The binder covers a patch of a LysR family transcriptional regulator made largely of proline-rich loops, along with a helix bearing arginine, leucine and phenylalanine. This surface offers nonpolar side chains to pack against, charges to pair with and exposed backbone for hydrogen bonds.

Target sequence: MTEHGQGADGQGADGQGADDRGADHRGADAPGAGDPDAYSPRAPERADAPWTASRPVPSVQQLESFLILAEELHFGRSAARLFVTQPALSRQLRSLEERLDVVLLQRSRRHVEITPAGAALLPKARAAVEAMAELCRAAGSHARQIEGRMVIGSIAAEAAMPYTRAVLDELHACHPRLRTSVRGLDLATHFGALERGEVDVLFLRPPVPPGIETLTLATEPRVACLPADDPLAGRDEVTLAELSGRPVVDVPPQCPRLWWRFWMADPRPDGSPVRYGPVAPDMEALLLAVSQGQAMAFLPAAARHFYPRPGLSYVAVPDLPPGTAALAWMARNRTLPTVAAIRRAAATVLRNAPPYP

Starting design, an 88-residue minibinder: SEAFLRFLESPRFVEVLLEALREGNSQFLALYREWYLAKDPKGSEQFEALQEEAERLFERLREEGASPEEQRRAFARLRDRFAREARR

The predicted pose of the binder on its target:
């Protein structure tokens, strides 16, 4: 589902009245007044003023968040379906309730229930979201559509991430005749595949080498991937200092060195040295080296979901800055029709995302 | 600042800084500045000053055809100067 989130003040609310343009430039001429106590001509009524002029209007994204929350009755699961954090979803629901001046859901500790007002408004919210989806689909039939083929690269599990699926769904909705394929790539191969044109765009994790441009799709914490028998493996959290001295997995020399240094937190903020252990050309080799106790790695928090393995533990590292996930393309290809189409799809998905700090 | 000084004292600092400059990787440098300086405004200012001087030094050394070892030595001297200033 897409919404044209032009960051505005609600849709279509142009003040038009008969209108100040003329009033500002006219002389002092006013229509006649024959009787001092009689009815003077009134300014034109604003009977045709848009109904949105007198109240804040919910966004489609806010309504969609409410629909998902009403289905799941659980903020964590809803946030995952919507490609947002729990705090962002909570803020979005609160904003919707403020705009409508109603309470839609009740939260009792961790229990979520729909209110009577929420239940009454649910079918209206669903109808509004469906109407907007239909508008976007209908507009697509009139827009210039792209045909042909496009190869989309994905490092590791990025193709399965909710934000990647949202971008691909939007691309297909807008360009149903564009044939796409997703090609899985590894640590050693993904930058080269983009640079050589083997993929047209790439879902990856920054930073990137010069000549590549990105659009950030998400930010998430990084976690420590430790051998399961590590003394720290049972902890809820560890600091970078507590991890000092443990070797990290390395990558082959064709990988951009600074990309891997960022992911392994090299240099460390406390100045301690980073020791590199075995070289892993792909995620399976990385996970194996960790499970065998040869090294650790820092990975996106999503790895806990996508790479469960015997012998591994994932531990939060609150003093490690988060990583980002991004859509990437070669700068020289920025304006190719297929690249431009997926960039627009990604921008649309991001405009529909909730704002946060 | 303490965080900036500890970063300068990393055994790999000169290597990483030169690597970033050789690659022209401004995204890495920006992420690194933000990472170390999120809560250290003085360290942020010092890092920006270091980066500006490092860029000028790198361009001069490149124009002179300096070897990698000459580059490392010059950058080690730059690091040492900023470390002395940070300790004050």
């Amino acid at each position: 589902m897409t919404e044209h989130g032009q960051g505005a003040d609600g849709q279509g609310a142009d003040g038009q009245g008969a209108d100040d343009r003329g009033a500002d430039h006219r002389g002092a001429d006013a229509p006649g007044a024959g009787d001092p106590d009689a009815y003077s001509p009134r300014a034109p009524e604003r009977a045709d003023a848009p109904w949105t002029a007198s109240r804040p209007v919910p966004s489609v994204q806010q309504l969609e968040s409410f629909l998902i929350l009403a289905e799941e009755l659980h903020f964590g699961r809803s946030a995952a379906r919507l490609f947002v954090t729990q705090p962002a979803l909570s803020r979005q629901l609160r904003s919707l309730e403020e705009r409508l001046d109603v309470v839609l859901l009740q939260r009792s500790r961790r229990h979520v229930e729909i209110t009577p007002a929420g239940a009454a408004l649910l079918p209206k919210a669903r109808a509004a979201v469906e109407a907007m989806a239909e508008l976007c689909r209908a507009a697509g039939s009139h827009a210039r559509q792209i045909e042909g083929r496009m190869v989309i690269g994905s490092i590791a599990a990025e193709a399965a991430m909710p934000y990647t699926r949202a971008v691909l769904d939007e691309l297909h909705a807008c360009h149903p005749r564009l044939r796409t394929s997703v090609r899985g790539l590894d640590l050693a191969t993904h930058f080269g595949a983009l640079e050589r044109g083997e993929v047209d765009v790439l879902f990856l994790r920054p930073p990137v080498p010069p000549g590549i441009e990105t659009l950030t799709l998400a930010t998430e914490p990084r976690v420590a991937c430790l051998p399961a028998d590590d003394p720290l493996a049972g902890r809820d959290e560890v600091t970078l200092a507590e991890l000092s001295g443990r070797p990290v997995v390395d990558v082959p020399p064709q990988c951009p060195r600074l990309w891997w240094r960022f992911w392994m937190a090299d240099p460390r903020p406390d100045g301690s040295p980073v020791r590199y252990g075995p070289v892993a050309p792909d995620m399976e080799a990385l996970l194996l080296a960790v499970s065998q106790g040869q090294a650790m790695a820092f990975l996106p928090a999503a790895a806990r979901h996508f790479y469960p393995r015997p012998g591994l533990s994932y531990v939060a590292v609150p003093d490690l800055p988060p990583g980002t996930a991004a859509l990437a393309w070669m700068a020289r290809n920025r304006t190719l029709p297929t690249v431009a189409a997926i960039r627009r799809a990604a921008a649309t998905v991001l405009r529909n995302a909730p704002p946060y700090p | 600042s303490e965080a900036f000084l500890r970063f300068l004292e990393s055994p790999r600092f000169v290597e990483v800084l030169l690597e970033a400059l050789r690659e022209g990787n401004s995204q890495f440098l920006a992420l690194y500045r933000e990472w170390y300086l999120a809560k250290d405004p003085k360290g942020s200012e010092q890092f920006e000053a270091l980066q500006e001087e490092a860029e000028r030094l790198f361009e001069r050394l490149r124009e002179e055809g300096a070897s990698p070892e000459e580059q490392r030595r010059a950058f080690a001297r730059l690091r040492d100067r900023f470390a002395r200033e940070a300790r004050r």

All structures and outcomes here come from computational prediction, and real binding may differ.

At the start, binder helix 3 lies against target P207, F262 and P321. Binder E15 and E19 form salt bridges with target R261, and binder R12 forms one with target D266. Each step mutates the current lead, meaning the best design so far, and is compared with it.

## Step 1: E23M

What is the predicted binding consequence of E23M?

Result: A large decline, so the starting design stays. E23, in binder helix 2, rests against target L258, but with methionine the binder cannot be placed reliably. A nonpolar side chain would ordinarily suit a leucine neighbour, so this contact does not explain the loss.

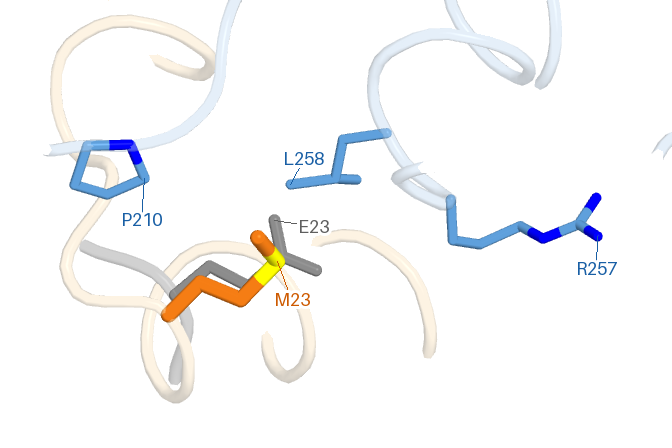
E23M near target P210, R257 and L258, with the old side chain gray, the new one orange and target residues blue. Throughout, dashed lines are the polar contacts of just the one model drawn; only those that persist from model to model count as bonds in the text.

## Step 2: R6H

Does R6H bring stronger predicted binding than the current lead's?

Result: No, modelled binding is about the same, and R6 stays. Either side chain in binder helix 1 touches target D270, which suggests that arginine is not essential there.

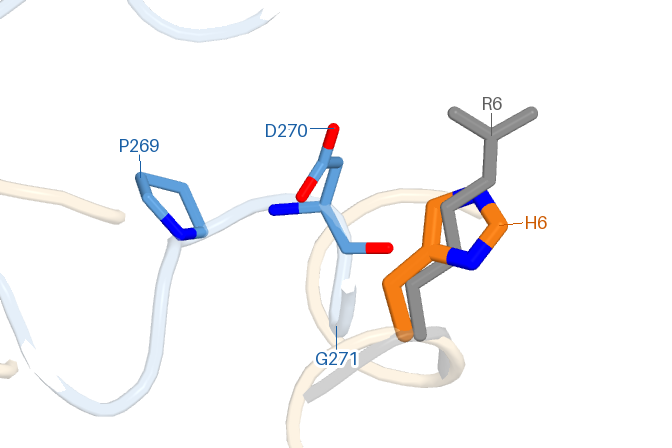
R6H beside target P269, D270 and G271.

## Step 3: L31M

Is L31M predicted to strengthen binding?

Result: Yes, greatly, and the variant becomes the current lead. Leucine in binder helix 3 contacts target P207 and F262; methionine keeps both and adds P206. Its longer, flexible chain probably fits these nonpolar rings better. Binder R12 also gains a hydrogen bond to the backbone of target V274.

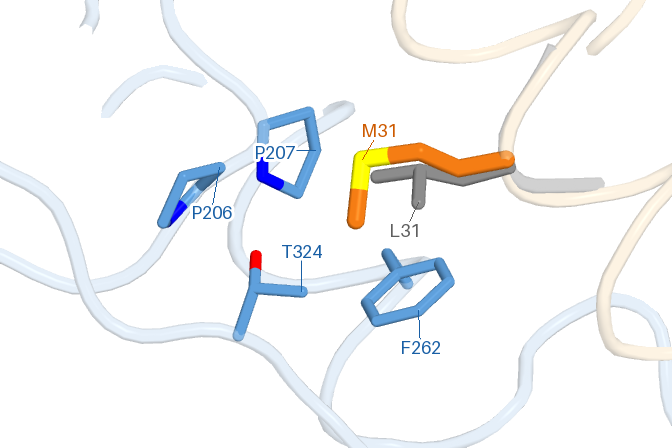
L31M among target P206, P207 and F262.

## Step 4: V16F and M31I

Would V16F with M31I be expected to raise or lower binding?

Result: Lower it sharply, so neither is kept. Binder V16, in helix 2, lies against target R261 and P267, and M31 against target P206, P207 and F262. The variant has no dependable modelled position. Added bulk at 16 or branching at 31 could be responsible.

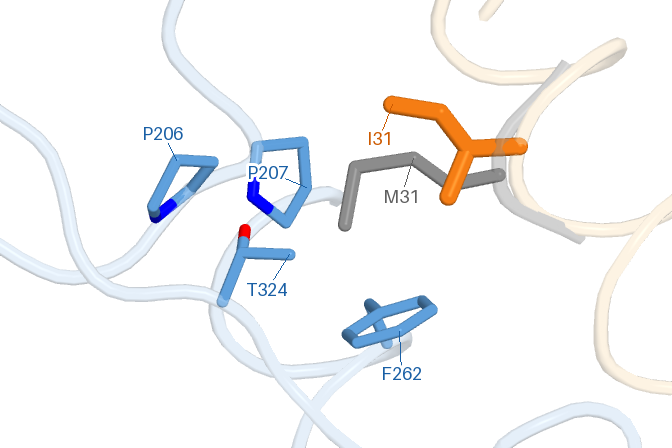
M31I among target P206, P207 and F262.

## Step 5: E34K

Is E34K expected to gain or lose affinity?

Result: It is expected to lose affinity, and E34 stays. This binder helix 3 glutamate touches target R77, whereas lysine touches target A80 instead. An acidic side chain plausibly suits the positive arginine better.

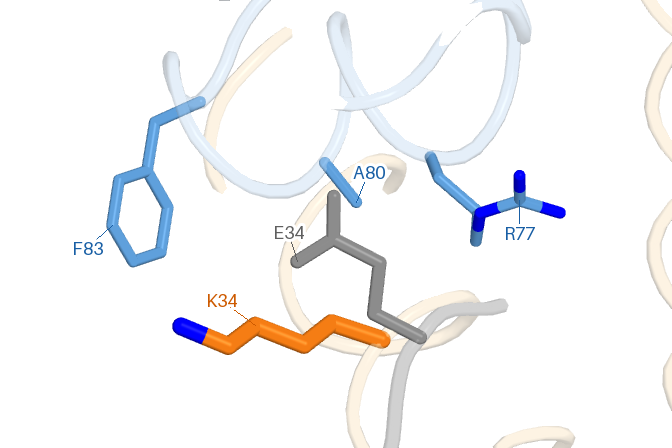
E34K near target R77, A80 and F83.

## Step 6: A20I and W35Y

What do A20I and W35Y together do to predicted binding?

Result: They bring a steep decline, and both are dropped. Binder A20 only grazes target L258, while W35 sits against target T219, F262, P321 and P322. No trustworthy complex emerges for the variant. Crowding at 20 or a poorly accommodated hydroxyl at 35 is possible, but the two cannot be separated.

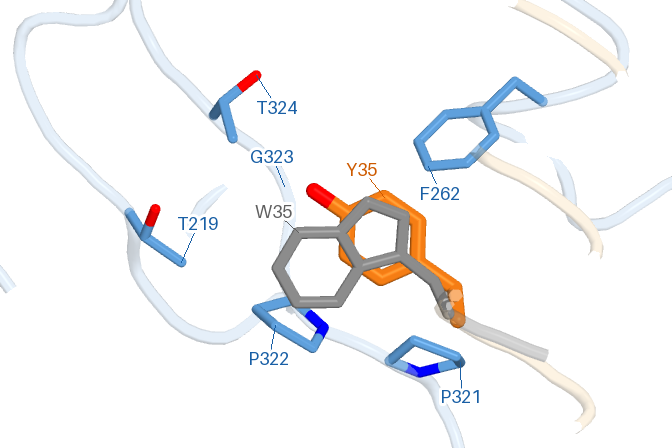
W35Y among target T219, F262, P321 and P322.

## Step 7: R12V

Does R12V give stronger modelled binding?

Result: No, modelled binding weakens, and R12 remains. From a binder loop, arginine forms a salt bridge with target D266 and a hydrogen bond to the V274 backbone. Valine's short, nonpolar side chain makes neither, and the binder shifts, suggesting that arginine acts as an anchor.

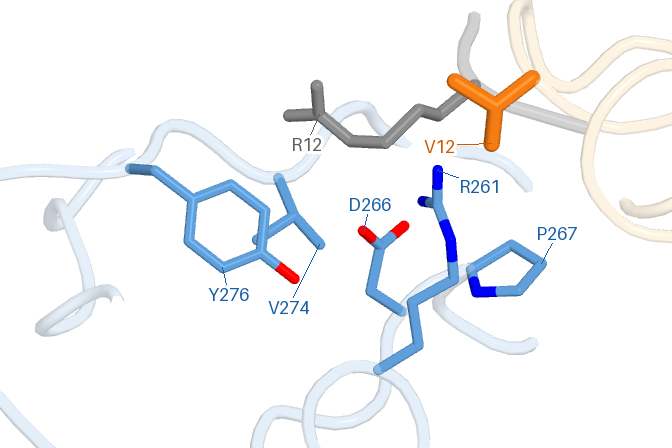
R12V near target R261, D266 and V274.

## Step 8: V16L

Is V16L expected to strengthen binding?

Result: No, it is predicted to weaken binding greatly and is set aside. Leucine keeps valine's contact with target P267 but loses R261, and binder P11 and R12 lose contacts with target P273 and V274. The larger side chain may push this stretch of the binder out of place.

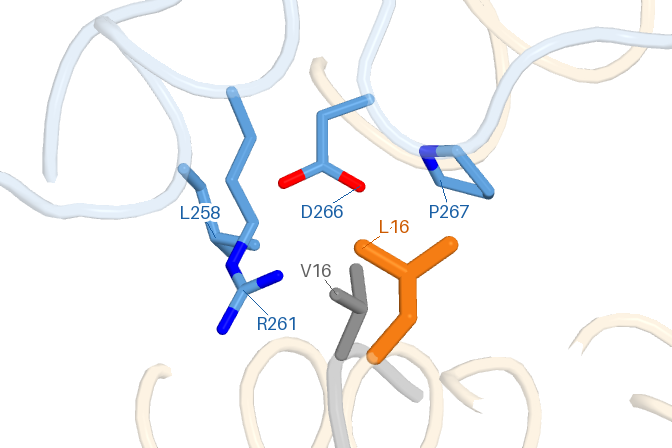
V16L beside target R261, D266 and P267.

## Step 9: A3W and V16D

Would A3W with V16D raise or lower predicted binding?

Result: Lower it by a wide margin, so the current lead stands. Binder A3, in helix 1, scarcely reaches target P269, while V16 meets target R261 and P267. The variant's placement is uncertain. Burying a charge against proline may be costly, though the bulky tryptophan could also contribute.

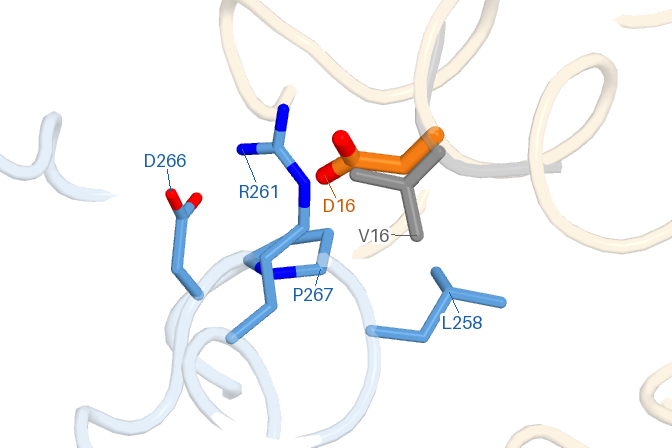
V16D beside target R261, D266 and P267.

## Step 10: E34Y

Is E34Y predicted to gain or lose affinity?

Result: A large loss is predicted, so E34 stays. Tyrosine gives up the contact with target R77 and only brushes target F83 and T85, and the binder shifts. As with lysine, removing the negative charge near that arginine may be the cost.

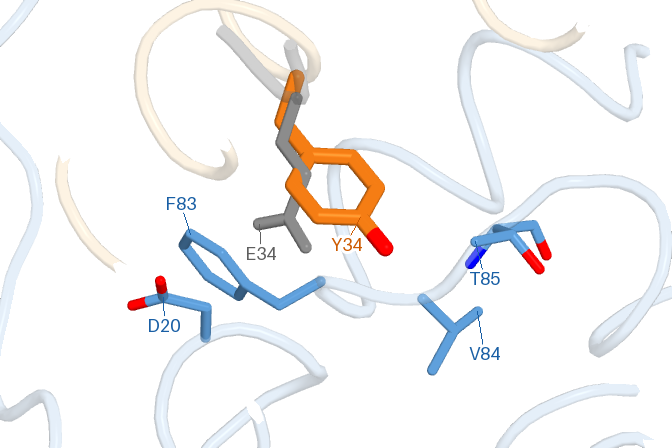
E34Y near target F83, V84 and T85.

## Step 11: Q46A

What is the computed effect of Q46A on binding?

Result: An improvement, and the mutation is carried forward. Neither residue, in binder helix 4, holds a consistent contact with the target. Elsewhere, binder S10 gains a hydrogen bond to the backbone of target R268, while binder Y36 loses contact with target F262 and A265. The benefit is presumably indirect; the contacts leave it unexplained.

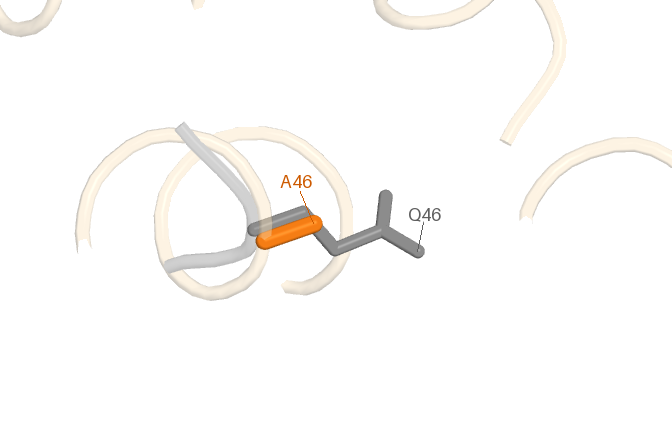
Q46A, with no target residue close enough to draw.

## Step 12: V16T

Does V16T produce stronger predicted binding?

Result: No, predicted binding is far weaker, and V16 is retained. Threonine still touches target P267 and forms a hydrogen bond to R261, but binder S10, P11 and R12 all lose contacts. Since threonine is about valine's size, its polarity is the likely problem.

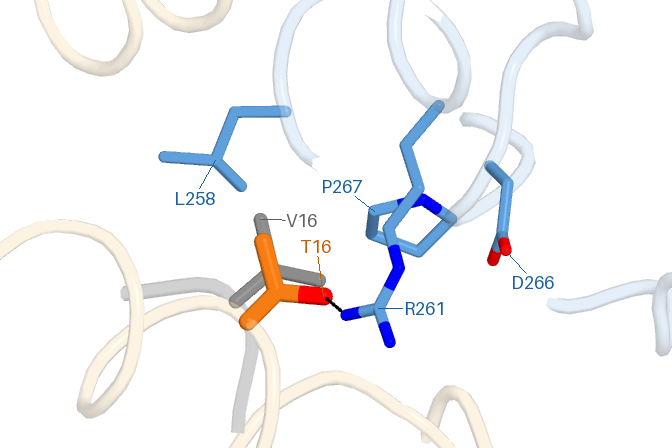
V16T beside target R261, D266 and P267.

## Step 13: W35F

Is W35F likely to strengthen modelled binding?

Result: Yes, and it joins the current lead. In binder helix 3, phenylalanine keeps tryptophan's contacts with target F262, P322 and T324 while giving up P321 and G323. Binder Y36 also regains target F262. A smaller, wholly nonpolar ring may settle more comfortably here.

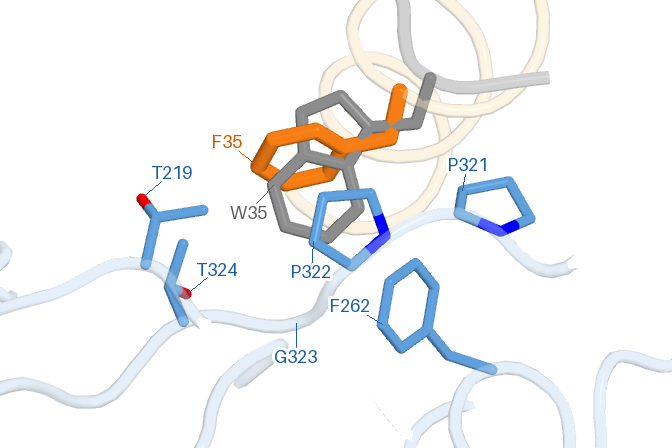
W35F among target F262, P321, P322 and T324.

## Step 14: A46S

Would A46S be expected to raise or lower binding?

Result: Neither; predicted binding is about unchanged, and A46 stays. Serine, like alanine, makes no lasting contact with the target, so either small side chain seems acceptable.

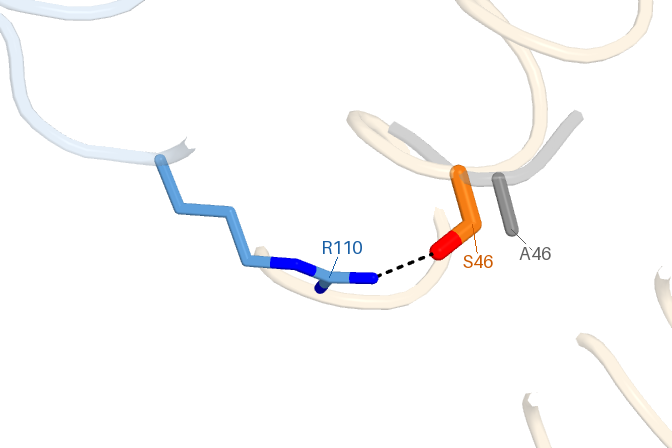
A46S with target R110.

## Step 15: N25D and F28A

Is the variant with N25D and F28A expected to gain or lose affinity?

Result: It is expected to gain affinity, and both mutations are kept. In a binder loop, D25 loses asparagine's hydrogen bond to the backbone of target V208, keeps L258 and adds P210. In helix 3, A28 retains target P207 and L258 but no longer reaches F262.

Binder Y32 and Y36 gain hydrogen bonds to the target backbone at F262 and P267, respectively. Removing the bulky ring may let the helix reseat, but neither mutation can be credited alone.

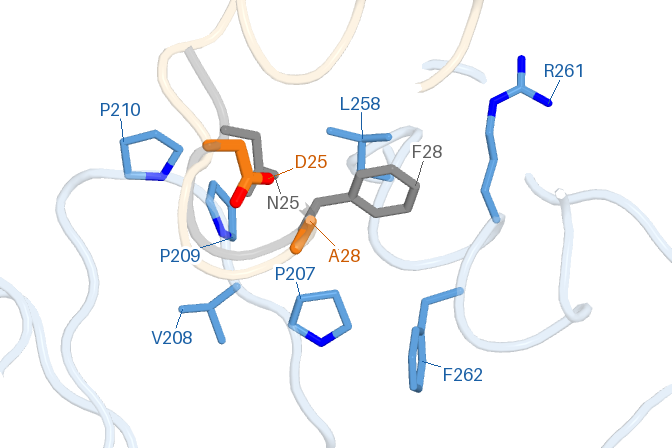
N25D and F28A near target P207, V208, P210, L258 and F262.

## Step 16: Y36Q

What consequence is predicted for binding with Y36Q?

Result: A large decline, so Y36 stays. This binder helix 3 tyrosine lies against target P269 and P321 and forms a hydrogen bond to the P267 backbone. With glutamine, the model finds no convincing arrangement. Glutamine can form hydrogen bonds too, but probably lacks the reach and flat packing surface of the ring.

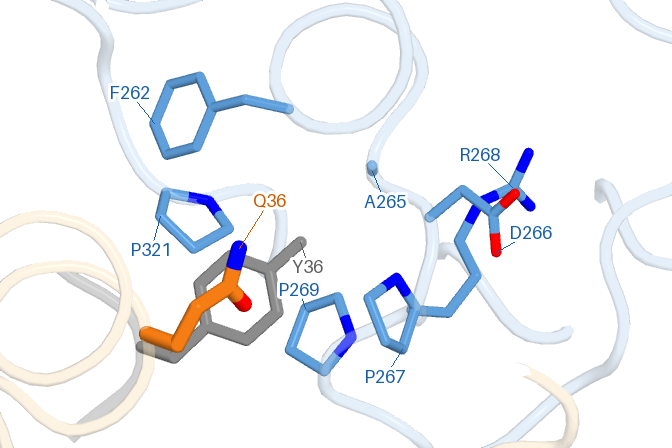
Y36Q near target P267, P269 and P321.

## What this target wants from a binder

The best design carries L31M, Q46A, W35F, N25D and F28A. Its predicted binding is far better than the starting design's, and its interface is modelled with confidence.

Final sequence: SEAFLRFLESPRFVEVLLEALREGDSQALAMYREFYLAKDPKGSEAFEALQEEAERLFERLREEGASPEEQRRAFARLRDRFAREARR

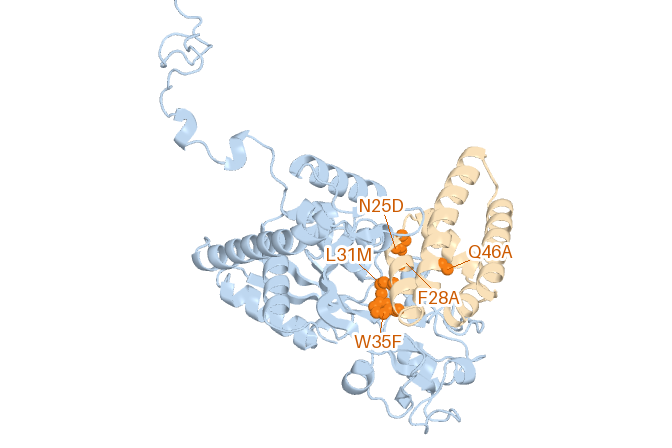
The final complex, with the target pale blue, the binder pale orange and side chains that differ from the start as orange spheres.

The predictions favor a binder whose helix 3 covers the target's prolines and F262, with flexible methionine at 31 and phenylalanine at 35. Tyrosines at 32 and 36 combine packing with hydrogen bonds to the target backbone. Aspartate at 25 and alanine at 28 are favored as a pair, and a small residue suits 46, away from the main contacts.

Against target P267, they favor small, nonpolar valine at binder position 16. They also favor complementary charges: binder R12 by target D266, and binder E34 near target R77. Binder E15 and E19 keep their salt bridges to target R261, though neither is varied here.

The predictions argue against a larger or polar residue at binder position 16, methionine at 23, and giving up the arginine at 12, the acid at 34 or the tyrosine at 36.